# A minibinder interface on the Mucilaginibacter protein PAI 1

The target is protease synthase and sporulation negative regulatory protein PAI 1 from Mucilaginibacter, and the sequence used may represent one domain of it. The site combines the target's N-terminal strand, a neighbouring helix and its C-terminal tail. The binder has 79 residues.

Target sequence: MVTIRKCNADDIPLVLDLAIKSYRETYEYLWDDRGDAYVSRFYSKEILEREIAMQGVSYFLVYTDGGAAGYFKTTENTLAPGENKDSLEIDKIYFLSQFKRKGIGKQVMLFIENLARVQHKTQLWLKVMDSSTAIPFYRAHGFTPVKSTRLDYPHMKDEFRVILTFTRRLNVLSSP

Starting binder sequence: SSKRARLKLVNIDLTKEEIKESALELARYLKGDSSSSVSDSGDSITVTSSDSDDDDSLSVTFTSLGDGSYEIIIELNSN

Modelled complex:
Amino acid sequence: MVTIRKCNADDIPLVLDLAIKSYRETYEYLWDDRGDAYVSRFYSKEILEREIAMQGVSYFLVYTDGGAAGYFKTTENTLAPGENKDSLEIDKIYFLSQFKRKGIGKQVMLFIENLARVQHKTQLWLKVMDSSTAIPFYRAHGFTPVKSTRLDYPHMKDEFRVILTFTRRLNVLSSP
Amino acid sequence: SSKRARLKLVNIDLTKEEIKESALELARYLKGDSSSSVSDSGDSITVTSSDSDDDDSLSVTFTSLGDGSYEIIIELNSN
């Protein structure tokens, strides 16, 4: 059984811990400093406090029978490529490595798609590093790449600076 | 025979209208037809979707658990 909990401020310590651990497991390889500067800059209690209080920004914890498996973040009506005002961004979606093999991502994606439709969104979108092993998962869920961007962060390895923007229209029903 | 999936939602405030819309959209996405019926029993909302050319039926049930959480049950029934 998968349980999805919308976070409030009491959840911040767990979200922060999961966010730091899952980021390092997923993306440490991008960085000369193992991501330490990036994580120190962008993963803080203060950022989470602000974002959880923002209208249109939502954090969610994901549980299984084995415990807290990961988290995800959605943001309403960000500027997606092309059609931009009725979109839901999947800003973060991360699972600890021991939980990645159990179909949890599929159930989370089903929830996100349904949330977007209830909110009357016509588009999902996300950004993913071009080196990510998650790309086949997004393609299987109807996402297609529409833009590539070269990132300019300190300590990022030169061969890993490309991020892709993926989109999916919600008015097109696809079943695997 | 039947196949069943279960998901639990916690701290997600849903109006009755949002629950009906969510169940209808899930049924349409998963079954791909527009022939649906809605049943409202107070604590739960069930959408059943079927195609007259197909023995399969799909139901999506949202049940309030009374503690501010919901259970979603998706059932595919085949003859």

All structures, and the effect of every sequence change, are inferred from computation rather than measured.

Initially, the binder's first strand pairs with the target's through backbone hydrogen bonds, while its first helix lies against target Leu110, Asn114, Arg117 and Val118. Each design is compared with the parent sequence, the best found up to that point. All replacements are in the binder.

## The paired strand and the helix beside it

The first design carries p.Glu25Arg, and predicted affinity decreases sharply. In the parent, Glu25 sits in the binder helix against target Arg117, whereas the variant cannot be placed reliably on the target. Facing one arginine with another plausibly introduces charge repulsion.

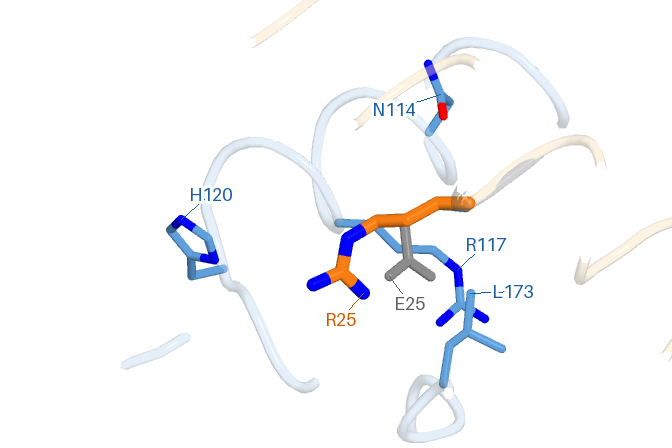
The p.Glu25Arg replacement near target Asn114, Arg117 and Leu173, with the old side chain gray, the new one orange and target residues blue. Here and below, any dashes link polar atoms that lie close in one sampled model; the description keeps to bonds found in a majority of the models.

With p.Leu9Arg and p.Asn11Lys, the design is expected to be a much weaker binder. Binder Leu9, in the first strand, rests on target Phe111, and Asn11, in the following loop, hydrogen-bonds to the backbone of target Lys6. No dependable complex is predicted for the variant. A charge beside an aromatic hydrophobic patch may be costly, as may a lysine near target Lys6, but the effects cannot be separated.

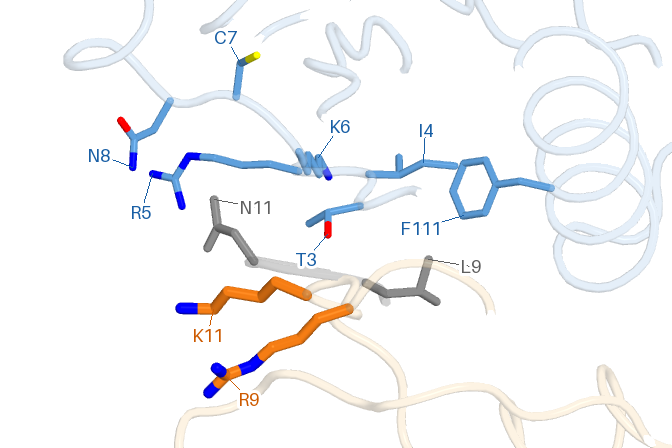
Replacements p.Leu9Arg and p.Asn11Lys, overlaid on the parent's pose, near target Arg5, Lys6 and Phe111.

Combining p.Leu7Lys with p.Glu25Ala is predicted to be severely damaging, and leaves the binding mode uncertain. The binder's strand residue Leu7 lies against target Val2 and Ile4, nonpolar neighbours that offer little to a lysine's charge. Alanine at 25 may also be too short to reach target Arg117. Either could account for the loss.

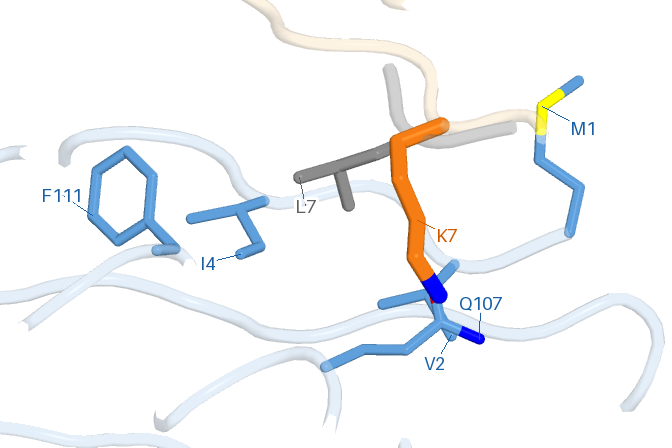
The p.Leu7Lys replacement, overlaid on the parent's pose, near target Val2, Ile4 and Phe111.

The single replacement p.Ile12Val causes a large decrease in predicted affinity. From the loop after the binder's first strand, Ile12 meets target Phe60 and Phe111. Valine is only one carbon smaller, yet no reliable placement emerges. Reduced hydrophobic contact may contribute, although the parent's contacts do not explain so large an effect.

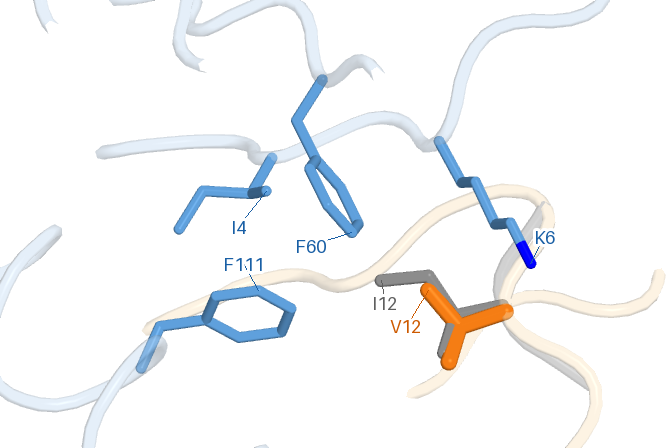
The p.Ile12Val replacement beside target Ile4, Phe60 and Phe111.

A design with p.Asn11Gln and p.Ser22Asn is expected to bind far more weakly, with no well-defined arrangement on the target. Ser22, in the binder helix, hydrogen-bonds to target Asn114 through both its backbone and its side chain. Each replacement remains polar but is larger, which could upset the geometry there or the bond from binder Asn11 to target Lys6.

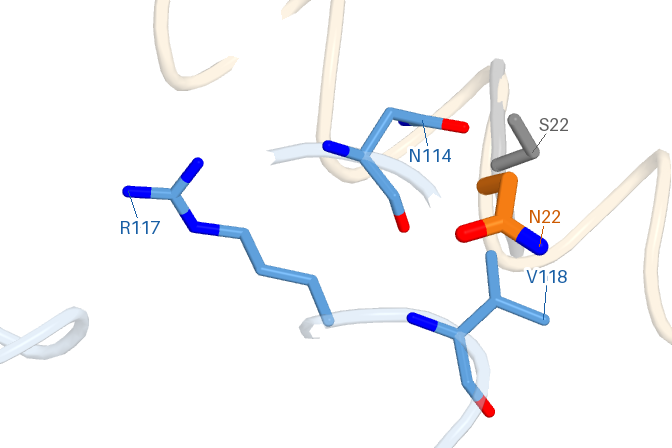
The p.Ser22Asn replacement, overlaid on the parent's pose, near target Asn114, Arg117 and Val118.

When p.Asn11Tyr accompanies p.Tyr29Asp, predicted affinity falls steeply and the modelled complex becomes unreliable. Tyr29, farther along the binder helix, covers target Leu110. Aspartate would bring a charge to this leucine and to the vicinity of target Glu113, while tyrosine at 11 removes a small hydrogen-bonding amide. Neither change is tested alone.

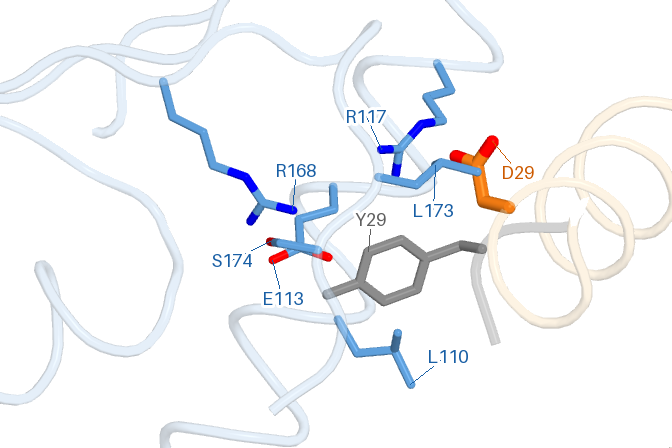
The p.Tyr29Asp replacement, overlaid on the parent's pose, near target Leu110, Glu113 and Arg117.

The pair p.Leu26Ser and p.Tyr29Asn is predicted to be highly damaging. In the parent helix, both positions contact target Leu110, and Leu26 also meets target Asn114. The variant has no trustworthy placement, perhaps because two small polar side chains leave Leu110 without a hydrophobic partner. The starting sequence remains the parent.

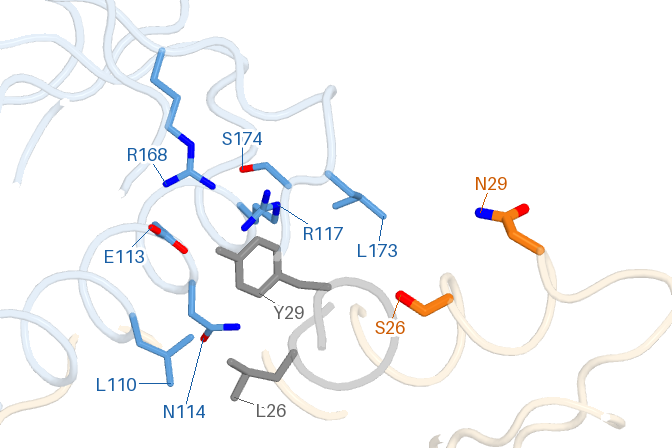
Replacements p.Leu26Ser and p.Tyr29Asn, overlaid on the parent's pose, near target Leu110, Glu113 and Asn114.

## The helix face around target Leu110 and Arg117

With p.Glu25Leu and p.Ile73Thr, predicted affinity increases. Binder Leu25 keeps the contact with target Arg117 and extends to Val118 and Leu173. Elsewhere, binder Lys8 gains contact with target Met1, and binder Tyr29 with target Glu113. Position 73, in the fifth strand, has no consistent target contact before or after.

Leucine can lie along the aliphatic part of Arg117 without introducing a like charge, and it reaches farther than alanine. This makes it the likelier contributor, though its effect is not isolated. Both replacements enter the parent sequence.

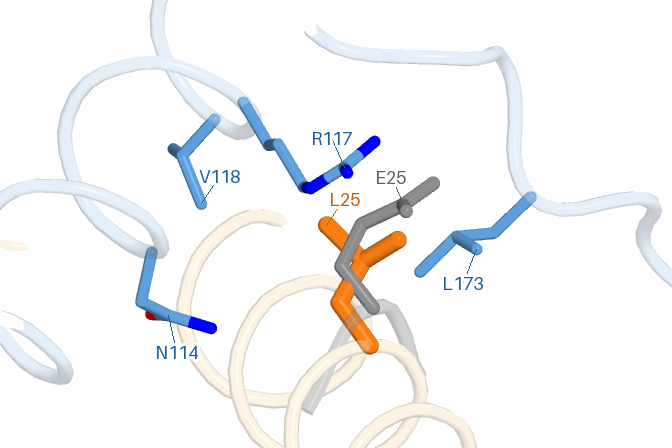
The p.Glu25Leu replacement among target Arg117, Val118 and Leu173.

Introducing p.Leu26Tyr with p.Tyr29Thr gives a design expected to be a stronger binder. In the current parent, Leu26 only grazes target Asn114, whereas Tyr26 rests against both Leu110 and Asn114. Position 29 goes the other way, from firm contact with target Leu110 and Glu113 to light contact with these and Leu173.

The aromatic ring thus moves one helical turn, and Leu110 keeps a large partner, which the serine and asparagine pair did not provide. This may explain why a small residue at 29 is acceptable here. The two replacements are carried forward together.

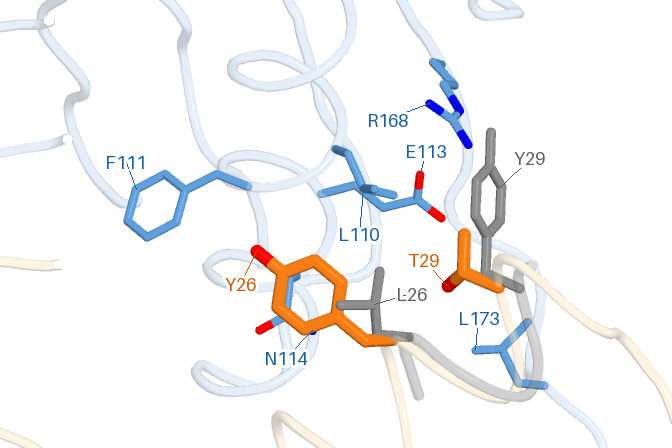
Replacements p.Leu26Tyr and p.Tyr29Thr near target Leu110, Glu113, Asn114 and Leu173.

## Loops and the rim of the site

The replacement p.Gly68Lys is predicted to be advantageous. Neither glycine nor lysine at this binder loop position makes a sustained contact with the target. Elsewhere, binder Glu21 gains contact with target Val118, while Asn11 loses its packing against target Lys6 and Ile12 loses target Phe60. These shifts do not clearly explain the gain, which may be indirect. Lys68 joins the parent sequence.

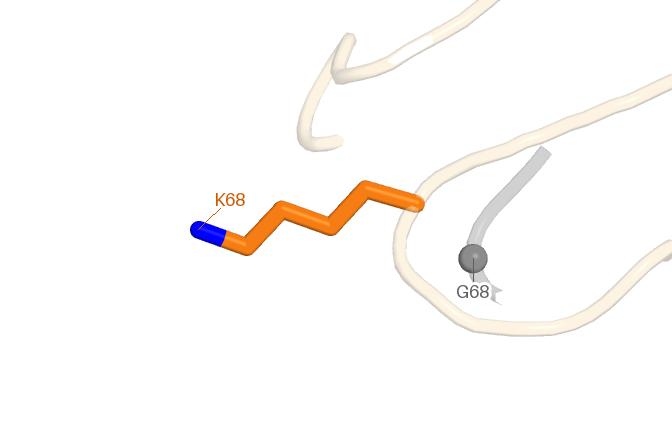
The p.Gly68Lys replacement, with no target residue close enough to be drawn.

Together, p.Glu21Gln and p.Asp33Asn leave predicted affinity essentially unchanged. In the binder helix, Gln21 only brushes target Val118 and His120, where glutamate sat more firmly on Val118. In the following loop, Asn33 loses the faint contact that aspartate made with target Ser174. Neither negative charge appears essential, and the parent is retained.

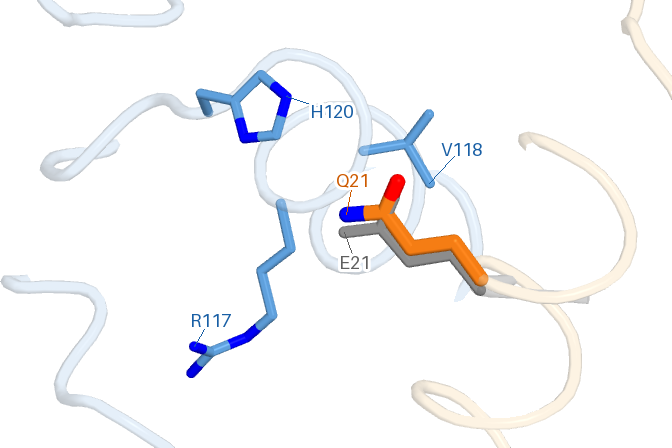
The p.Glu21Gln replacement near target Arg117, Val118 and His120.

The design bearing p.Ile12Ala and p.Glu21His is expected to be a weaker binder. Binder Ala12 no longer reaches target Phe111, and His21 exchanges the Val118 contact for glancing ones with target Arg117, Val118 and His120. New contacts from binder Val10 to target Thr3 and binder Asn11 to target Arg5 do not make up the difference.

Since a looser contact at 21 was tolerated with glutamine, the shortened residue 12 is the more probable cause. That agrees in direction with the valine result, although the drop is milder here and the parent differs. Neither replacement is kept.

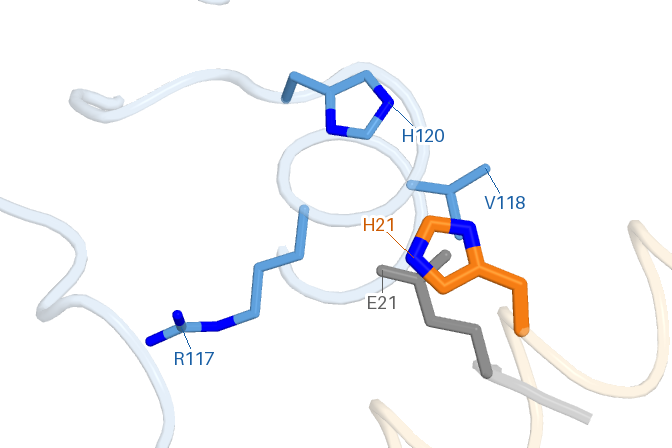
The p.Glu21His replacement near target Arg117, Val118 and His120.

## The first strand and the interface margins

The combination of p.Arg6Lys and p.Asp40Ser is predicted to be tolerated, without a clear gain. Lys6, in the binder's first strand, lies against target Met1 as arginine did, presumably because both offer a long aliphatic stem. Position 40, in the second strand, stays out of steady contact. Binder Glu21 loses target Val118 at no evident cost, and the parent stands.

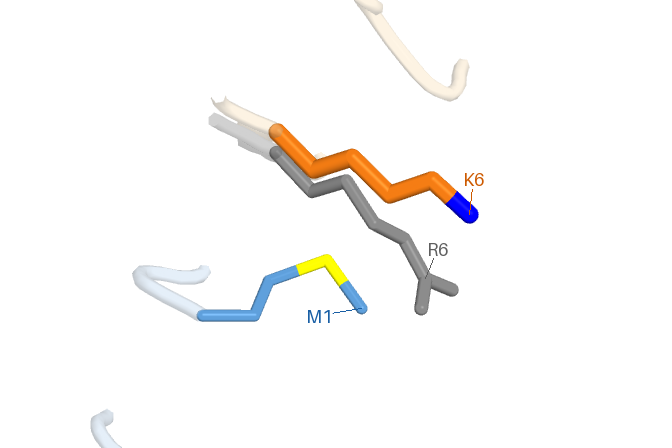
The p.Arg6Lys replacement beside target Met1.

For p.Arg6Gln with p.Leu9Gln, predicted affinity decreases greatly, and the binder's position cannot be assigned with confidence. The replaced residues contact target Met1 and Phe111, respectively. Both designs that put a polar residue at 9 fare very poorly, suggesting that Phe111 favors a hydrophobic partner. Each includes a second replacement, however, and a cost from Gln6 cannot be excluded.

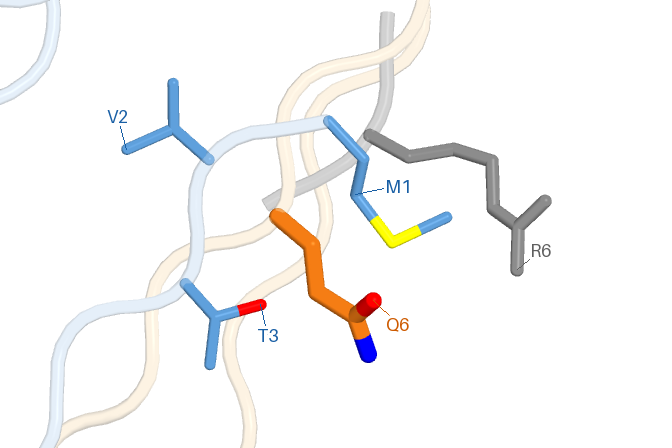
The p.Arg6Gln replacement near target Met1, Val2 and Thr3.

Replacements p.Glu18Asp and p.Glu71Ile make little difference to predicted affinity. Early in the binder helix, the shorter Asp18 still reaches target Val118. In the fifth strand, Ile71 settles against target Met1, which glutamate only skimmed. The added nonpolar contact brings no net benefit in this pairing, so the parent is unchanged.

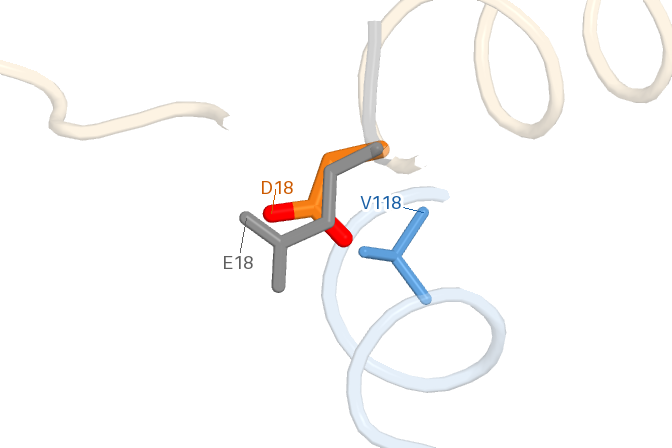
The p.Glu18Asp replacement beside target Val118.

On its own, p.Asp33Glu is predicted to be neutral. The longer side chain trades a marginal contact with target Ser174 for an equally marginal one with Ser175. As the asparagine design also suggests, this binder loop position seems to contribute little. Asp33 is retained.

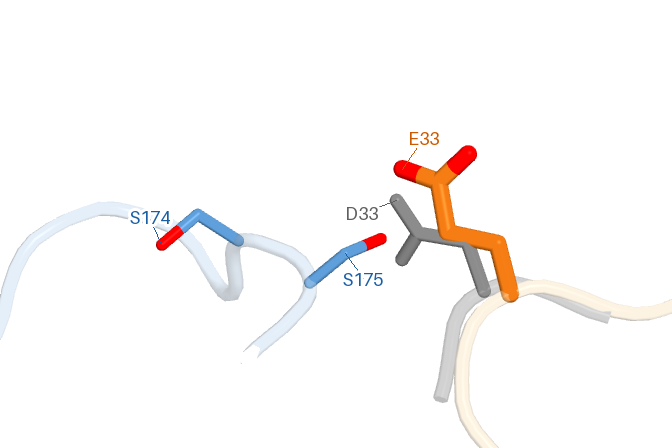
The p.Asp33Glu replacement near target Ser174 and Ser175.

With p.Lys8Pro and p.Val10Arg, the design is expected to be a far weaker binder, and no credible complex is obtained. These positions form the strand pairing: the backbone of binder Lys8 bonds to target Val2 and Ile4, and that of Val10 to target Ile4 and Lys6. Their side chains meet target Met1 and Thr3, and Arg5, respectively. Proline lacks the amide hydrogen needed for such pairing, and arginine at 10 could repel Arg5. Either might be responsible, and both are discarded.

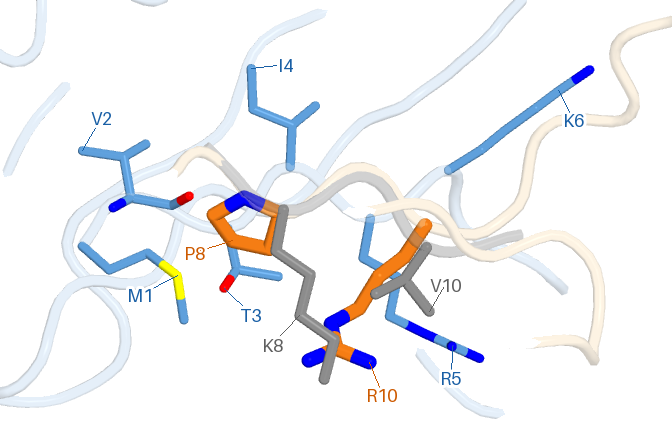
Replacements p.Lys8Pro and p.Val10Arg, overlaid on the parent's pose, along target Met1 to Lys6.

## The resulting interface

The best design overall carries p.Glu25Leu, p.Leu26Tyr, p.Tyr29Thr, p.Gly68Lys and p.Ile73Thr. It is predicted to be a much stronger binder than the starting sequence, with a confidently modelled interface.

Final binder sequence: SSKRARLKLVNIDLTKEEIKESALLYARTLKGDSSSSVSDSGDSITVTSSDSDDDDSLSVTFTSLGDKSYEITIELNSN

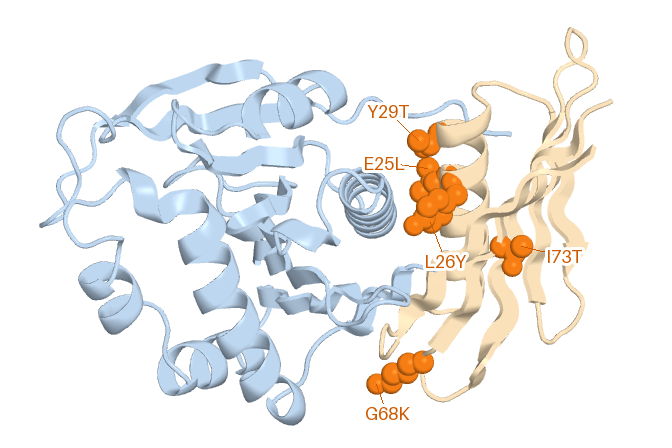
The final complex, with the target pale blue, the binder pale orange and side chains that differ from the start shown as orange spheres.

Along the target's N-terminal strand, the predictions favor intact backbone pairing at binder positions 8 and 10, flanked by hydrophobic side chains. Leu7 meets target Val2 and Ile4, while Leu9 and Ile12 meet target Phe111. Binder Asn11 and Ser22 supply hydrogen bonds to target Lys6 and Asn114 and are best retained, although neither is tested alone.

On the helix, the favored arrangement is leucine at 25 against target Arg117 and tyrosine at 26 against target Leu110 and Asn114. In the final model, binder Thr29 also contacts Leu110, and binder Arg28 rests on target Leu173 and hydrogen-bonds to the backbone of Ser174. Binder positions 6, 18, 21 and 33 accept conservative changes, and lysine is favored over glycine at 68 for reasons that remain unclear.

The predictions argue most directly against arginine at binder position 25 and against shortening Ile12. Less certainly, because the evidence comes from paired replacements, they disfavor polar or charged residues at 7 and 9, proline at 8, arginine at 10, and small polar residues at both 26 and 29.